The target is large ribosomal subunit protein uL30 from Bilateria, possibly a single domain of it.

Target sequence: MYRREIRMNRMARKAGNFYVPAEPKLAFVIRIRGINGVSPKVRKVLQLLRLRQIFNGVFVKLNKASINMLRIAEPYIAWGYPNLKSVRELVYKRGYGKIKKQRIPLTDNSLIEKTLGPCGIICVEDLIHEIYTVGRNFKAANNFLWPFKLSSPRGGMNKKTTHFVEGGDAGNREDQINRLIRRMN

Starting minibinder: DDEFDEIILFALLVLYDNGNEELKEMLKEYISKNPGIVEKVLEMIGGDEELVEVFEEIIEEVEEQ

Predicted structure:
Amino acid sequence: MYRREIRMNRMARKAGNFYVPAEPKLAFVIRIRGINGVSPKVRKVLQLLRLRQIFNGVFVKLNKASINMLRIAEPYIAWGYPNLKSVRELVYKRGYGKIKKQRIPLTDNSLIEKTLGPCGIICVEDLIHEIYTVGRNFKAANNFLWPFKLSSPRGGMNKKTTHFVEGGDAGNREDQINRLIRRMN
Amino acid sequence: DDEFDEIILFALLVLYDNGNEELKEMLKEYISKNPGIVEKVLEMIGGDEELVEVFEEIIEEVEEQ
Repeated sequence: MYRREIRMNRMARKAGNFYVPAEPKLAFVIRIRGINGVSPKVRKVLQLLRLRQIFNGVFVKLNKASINMLRIAEPYIAWGYPNLKSVRELVYKRGYGKIKKQRIPLTDNSLIEKTLGPCGIICVEDLIHEIYTVGRNFKAANNFLWPFKLSSPRGGMNKKTTHFVEGGDAGNREDQINRLIRRMN
Repeated sequence: DDEFDEIILFALLVLYDNGNEELKEMLKEYISKNPGIVEKVLEMIGGDEELVEVFEEIIEEVEEQ
């Protein structure tokens, strides 16, 4: 049994049910503040996340460490737990791949197969599945995806600098991220 | 500033583990230049056993030169 399969089985047993909503494994992270007044520490974290422009979005595998990293940039991002519909719609509408260091639209499954075929990812649906499930090849799939360039949200933002819990837009909004994705995709 | 370097090393590790393979050489360089912060970064990881294993493998690579 592969280490990934053992780990996934252990997590499922710990949760104690067939659907595992209590332990989200995937986040979608959107940069919601621009470049003015960003501390050097936060700027570097945003750059490493590949969130170079406002309304750029990326998938992040969740664990204690990645959550702690997101907290460093928290006033500048909105994030939460994307559902399958959101992942599919993001990849189909705005999915670009990193091919020869260029941003190439994923218009053809051959583009995916050429790069990710050795990992068993040969089509758009395989890519979506691997990202959504945070599978064994999530690292390669996520590296292949270019950061999503989203639009400004329809209906606008509330308060960019206050946390979601306080009525603002920043920070973890759990499954409410899917409503934001729909407004920006 | 040691706090800045600790945060950057931590972020490099997390994002390398998240798929940013391009960060591996920068991560190794940071460890090599900043051996005194490795224990603090291990504390920042907390109890994430998988990430500790990843970090220790990179540290071993740096020590092998």

All structures and effects on binding described here came from computational prediction, not from measurement.

## Round 1: N20Q

For the binder carrying N20Q, association with the target was predicted to be favored over the starting design. Asn20, in the loop after the binder's first helix, had hydrogen-bonded to the backbone of target Leu48. Glutamine kept that bond and also packed against target Arg50, presumably because its extra methylene gave the same amide more reach. This variant became the incumbent.

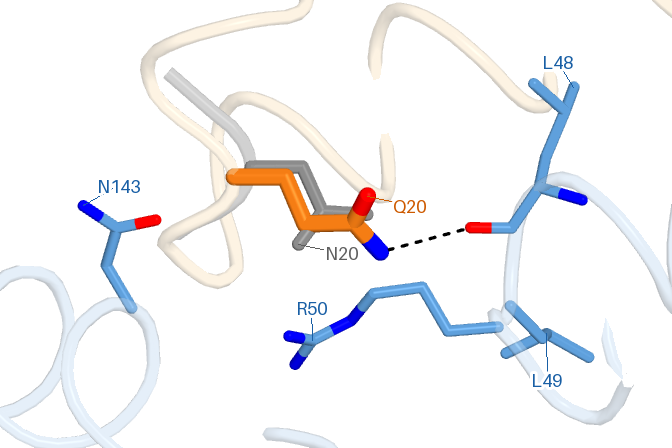
N20Q near target Leu48 and Arg50, with the old side chain gray, the new one orange and target residues blue. Each close-up shows one of several predicted models, with close polar atoms joined by dashes; some don't hold up in repeat predictions, and the text doesn't count them.

## Round 2: E3S

The binder was changed by E3S, and predicted binding improved. Glu3, near the binder's N-terminus, had formed a salt bridge with target Lys41, whereas serine made no lasting contact. The contacts do not explain the gain, though exposed ion pairs often contribute little. Ser3 was retained.

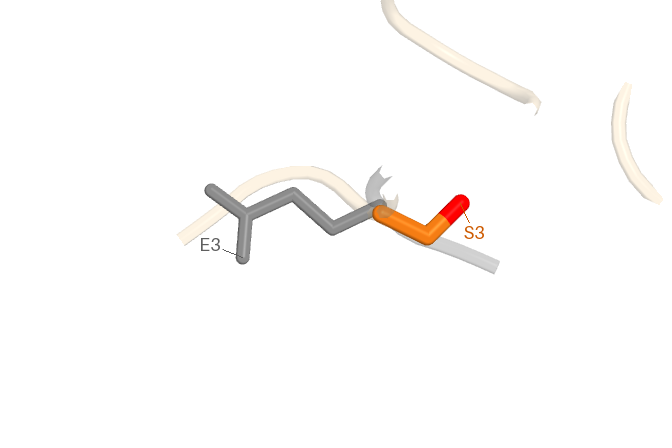
E3S, with the old binder laid onto the new pose and no target residue close enough to draw.

## Round 3: L12A+E21N

With L12A+E21N, computed binding went up. Leu12, in the binder's first helix, had packed against target Leu48, and Glu21, in the second, against target Asn143; their replacements only grazed those partners. Meanwhile, binder Met26 came to rest on Leu48, and the backbone of binder Asp17 gained a hydrogen bond to target Lys61. Smaller side chains may have let the binder settle better, but neither substitution can be credited alone. Both were carried forward.

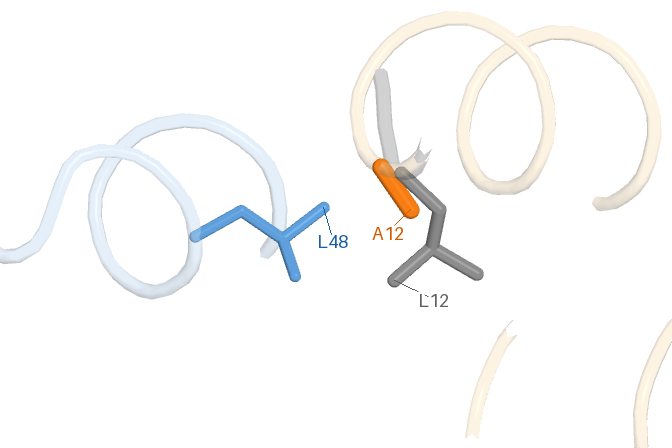
L12A beside target Leu48.

## Round 4: D17S

D17S probably left the binder holding the target far less tightly. Asp17, late in the binder's first helix, had engaged target Lys61 through both a salt bridge and its backbone. Serine, short and uncharged, lost both and merely brushed target Lys139. Binder Glu50 took up a salt bridge with Lys61 and Gln20 hydrogen-bonded to target Arg50, but binder Ile7 left target Ile72. Charge pairing from elsewhere apparently could not replace what aspartate provided here, and the incumbent stood.

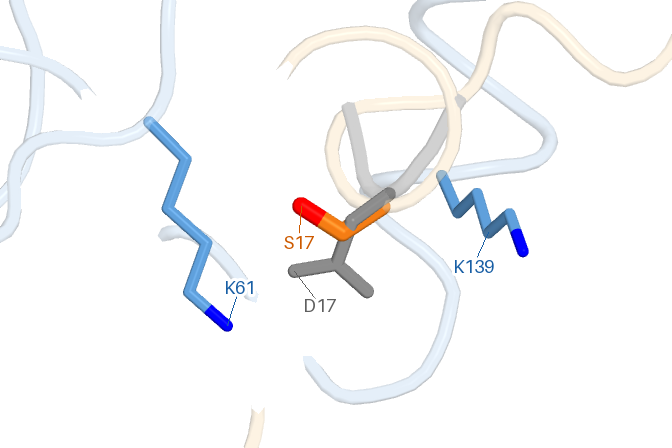
D17S with target Lys61 and Lys139.

## Round 5: A11M+G19H

For A11M+G19H, the modelled association was strongly disfavored relative to the incumbent. Binder Ala11 had sat against target Met69, and methionine reached further, to Val45, Leu49 and Ile72. In the binder's loop, histidine hydrogen-bonded to target Asn142 and, through its backbone, Asn143, where glycine had hardly touched the target.

Despite these and other gains, binder Phe4 lost target Pro40, Ile7 lost target Lys41, and Asp17 lost its backbone bond. Added bulk may have shifted the helix, or the loop may have needed glycine's flexibility. Neither substitution was kept.

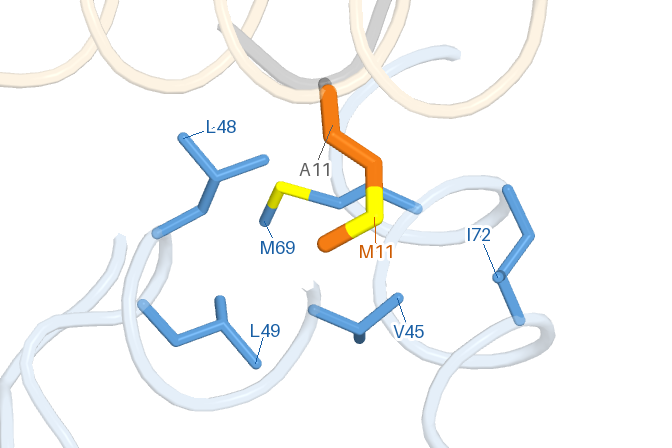
A11M among target Val45, Leu49, Met69 and Ile72.

## Round 6: S3D+L15F

The binder was changed by S3D+L15F, and predicted binding was impaired. Aspartate at position 3 found no stable partner. Phenylalanine contacted the same target residues as binder Leu15 had: Leu48, Leu49 and Met69. Binder Tyr16 and Asn18 gained hydrogen bonds, but Ile7 and Phe10 lost target Ile72 and Asn68 respectively, and Asp17 lost its backbone bond. The ring may have fitted this hydrophobic patch poorly, although the added charge could also have contributed. The incumbent remained.

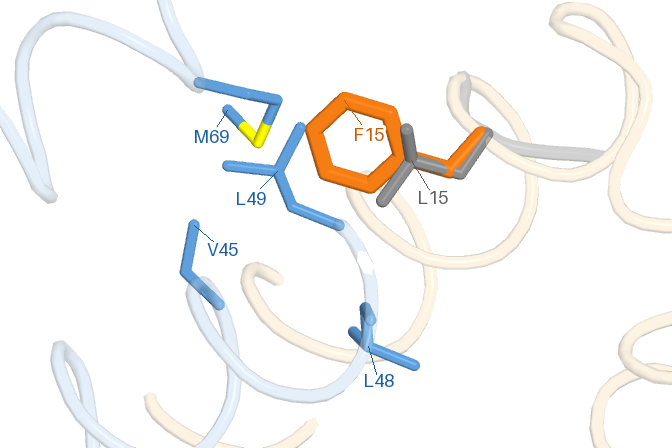
L15F against target Leu48, Leu49 and Met69.

## Round 7: N18Y+E50I

With N18Y+E50I, computed binding fell sharply. Asn18, at the end of the binder's first helix, had packed on target Val60 and hydrogen-bonded to the Lys61 backbone, while its own backbone bonded to target Asn142. Glu50, in the binder's fourth helix, had no regular contact. The variant could not be placed reliably, so its contacts are unknown. A bulky ring replacing a small amide beside the target's strand is a plausible cause, but was not tested alone. The pair was discarded.

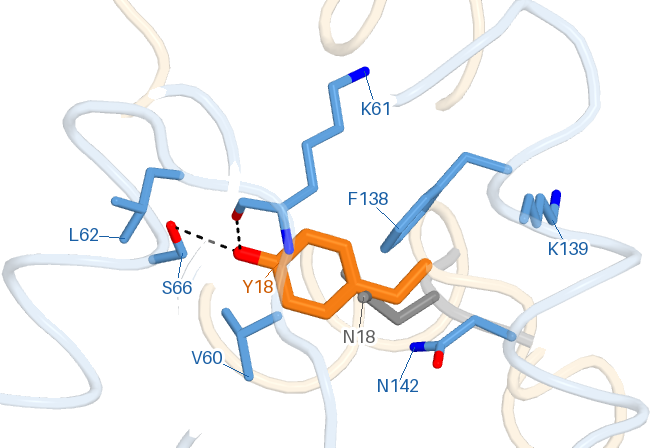
N18Y near target Val60, Lys61 and Asn142.

## Round 8: I45L

I45L was predicted to leave the binder holding the target about as tightly as before. Ile45, in the binder's third helix, had no consistent contact, and leucine only skimmed target Ala65. Exchanging similar hydrophobic side chains at the margin seemed to matter little, and isoleucine stayed.

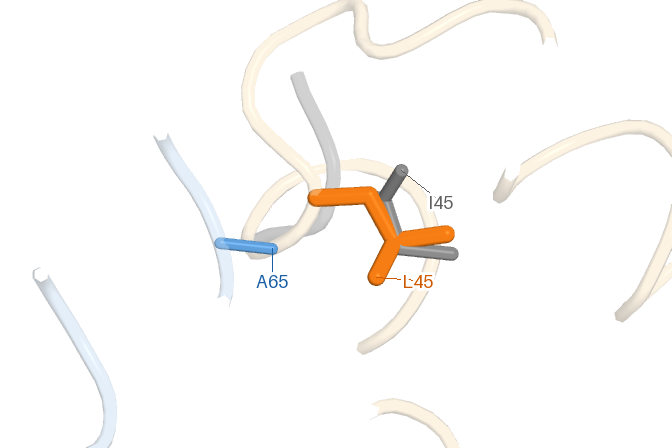
I45L beside target Ala65.

## Round 9: A12G+L15P

For A12G+L15P, the predicted association was much less favorable than the incumbent's. Binder Ala12 had lightly touched target Leu48, while Leu15 had covered target Leu48, Leu49 and Met69. No trustworthy binding geometry emerged for the variant. Glycine makes a helix more flexible, and proline kinks it and removes a backbone hydrogen bond donor, so together they probably disrupted the main binding helix. Neither was adopted.

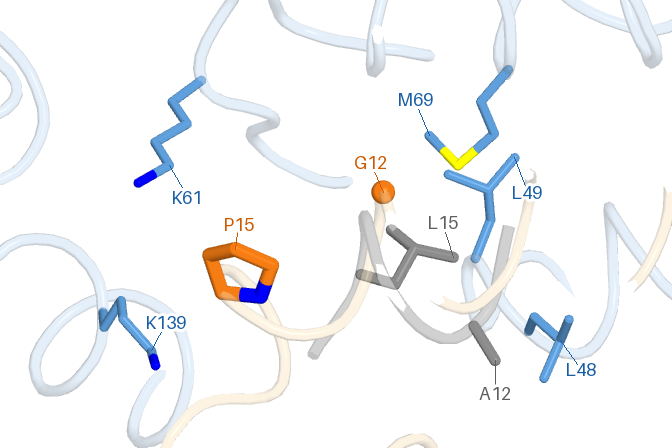
L15P and A12G laid onto the earlier design's pose, near target Leu48, Leu49 and Met69.

## Round 10: D2Y+L27V

The binder was changed by D2Y+L27V, and modelled binding was enhanced. Binder Asp2 had made no persistent contact, whereas Tyr2 hydrogen-bonded to target Lys41 through its backbone. Position 27, in the second helix, stayed off the interface.

Binder Ile8 gained packing on target Leu48, Phe10 on target Ile72, and the Met44 backbone bonded to target Asn68, while binder Glu22 lost its salt bridge to target Lys98. This suggests a small reseating of the binder rather than a direct role for the ring, though the two substitutions were not separated. The variant became the incumbent.

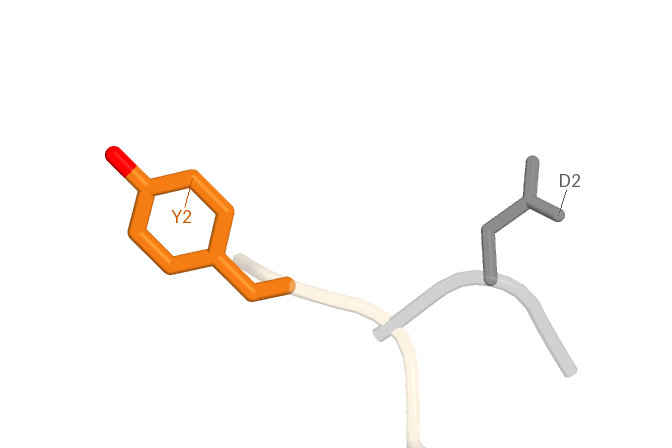
D2Y, with the old binder laid onto the new pose and no target residue near enough to show.

## Round 11: K24L+S32R

With K24L+S32R, computed binding stayed put. Both positions lie in the binder's second helix, and neither engaged the target before or after, which probably explains why moving a positive charge between them mattered so little. The incumbent was unchanged.

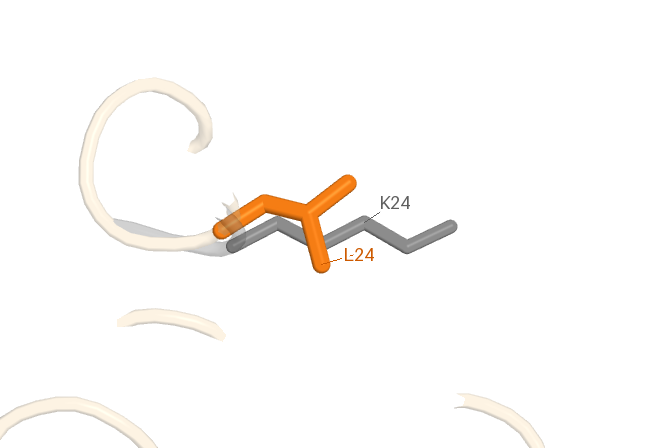
K24L, with no target residue close enough to draw.

## Round 12: N21E+I45M

N21E+I45M probably left the binder holding the target just as tightly. Binder Glu21, like asparagine, only grazed target Asn143, and Met45, like isoleucine, lay at the edge of target Lys64, Ala65 and Asn68. Binder Ile8 lost target Leu48 without evident cost. Restoring glutamate with no net effect hinted that L12A had mattered more in round 3, though I45M clouds that comparison. The pair was not retained.

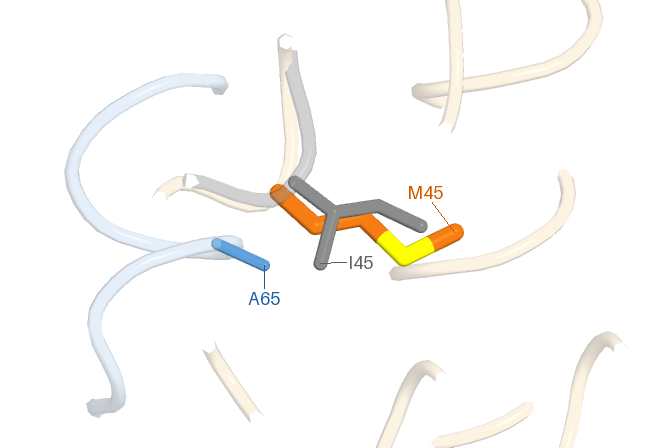
I45M beside target Ala65.

## Round 13: N18Q

For N18Q, the predicted association was on par with the incumbent's. By now, binder Asn18 hydrogen-bonded to the backbones of target Phe59 and Lys61, besides contacting Val60 and Asn142. Glutamine kept only the Lys61 bond and packed against that residue.

Binder Asp17 lost both links to Lys61 but gained a backbone bond to target Lys139, and binder Leu23 replaced Ile8 on target Leu48. The Asp17 salt bridge was therefore dispensable in this arrangement, perhaps because an amide still held the target's strand. Asn18 stayed.

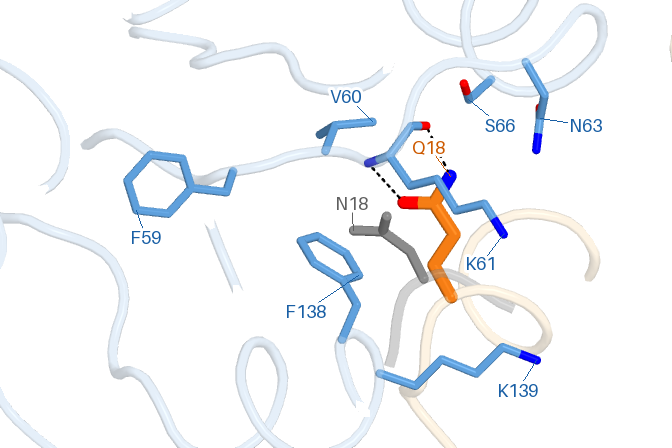
N18Q near target Phe59, Val60, Lys61 and Lys139.

## Round 14: F4Y+N18V

The binder was changed by F4Y+N18V, and predicted binding was severely impaired. Binder Tyr4 preserved phenylalanine's packing on target Pro40, Lys41 and Lys44. Val18 packed on target Lys61 but made none of asparagine's hydrogen bonds. Asp17 again lost Lys61 and Ile8 lost target Leu48. Since those losses had been tolerated with glutamine, the missing amide is the likelier cause, although the tyrosine hydroxyl cannot be excluded. The incumbent stood.

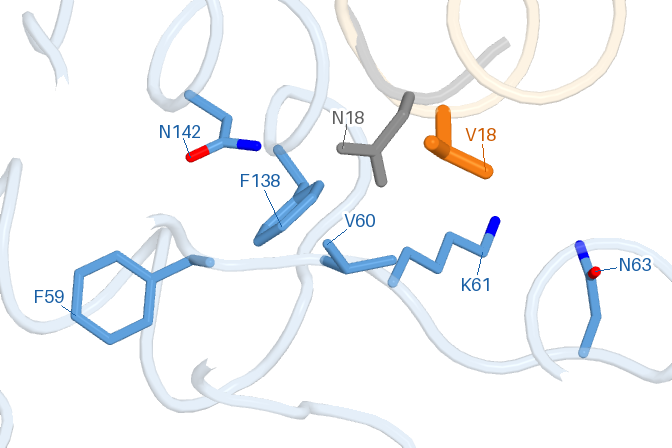
N18V near target Phe59, Val60, Lys61 and Asn142.

## Round 15: I8M+L15I

With I8M+L15I, computed binding went down. Binder Ile8 had spanned target Lys44 and Leu48; methionine kept only Lys44, while binder Leu23 picked up Leu48. Ile15 retained all of leucine's partners. Because Ile8 had left Leu48 harmlessly before, that loss is a weak explanation. Beta-branched isoleucine may have suited the helix or the patch less well, but the contacts do not settle it. Neither substitution was kept.

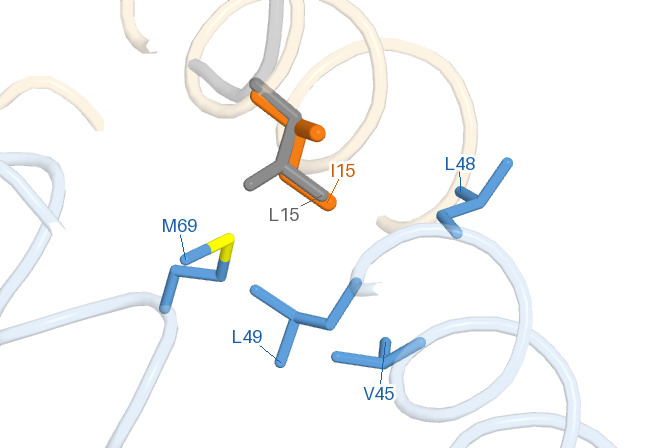
L15I against target Leu48, Leu49 and Met69.

## Round 16: N18I+N21G

N18I+N21G probably left the binder holding the target less tightly. Binder Ile18, like valine, packed on target Lys61 without hydrogen bonding, and Asp17 and Ile8 lost the same contacts as in round 14. Gly21 traded a glancing contact with target Asn143 for one with Lys139. The result again suggested a need for an amide at position 18, though glycine may also have loosened the second helix. The incumbent remained.

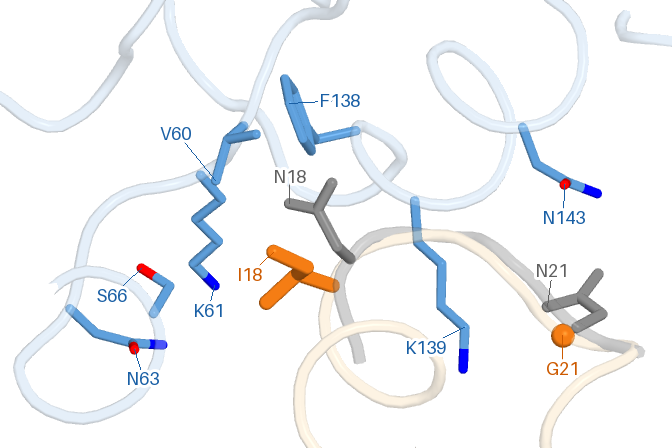
N18I and N21G near target Val60, Lys61, Lys139 and Asn143.

## What the target favors

The best design was that of round 10, carrying D2Y+E3S+L12A+N20Q+E21N+L27V. It was predicted to bind far better than the starting design, with a confidently modelled interface.

Final sequence: DYSFDEIILFAALVLYDNGQNELKEMVKEYISKNPGIVEKVLEMIGGDEELVEVFEEIIEEVEEQ

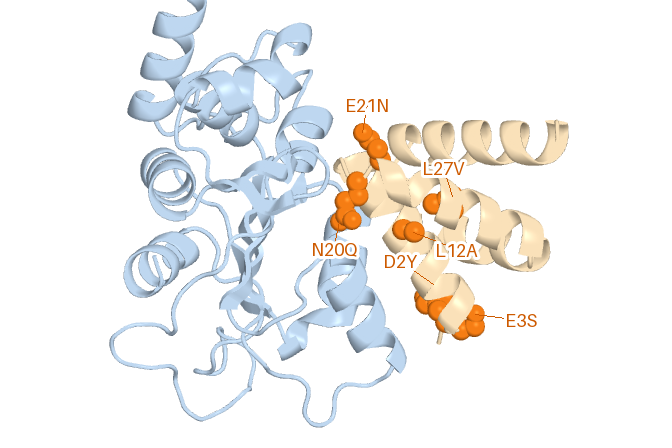
The final complex, with the target pale blue, the binder pale orange and side chains that differ from the start as orange spheres.

The predictions favor an intact first helix with a closely fitted hydrophobic face. Binder Phe4, Ile7 and Ile8 covered the target around Pro40, Lys41, Lys44 and Leu48, while Phe10, Ala11, Val14 and Leu15 converged on target Met69 and its neighbors. The evidence, all from paired substitutions, favors alanine at positions 11 and 12 and leucine at 15.

At the end of that helix, the predictions favor polar side chains: aspartate at binder position 17 near target Lys61, asparagine or glutamine at 18 to bond with the target's strand, and glutamine at 20 to reach target Leu48 and Arg50. An acid at position 3 was unnecessary, and binder positions 21, 24, 32 and 45 appeared fairly tolerant.

Predicted binding suffered with serine at 17, and in variants with hydrophobic or aromatic residues at 18, extra bulk at 11 and 19, any tested replacement of Leu15, or glycine and proline within the first helix. Additional contacts did not by themselves signal a better design.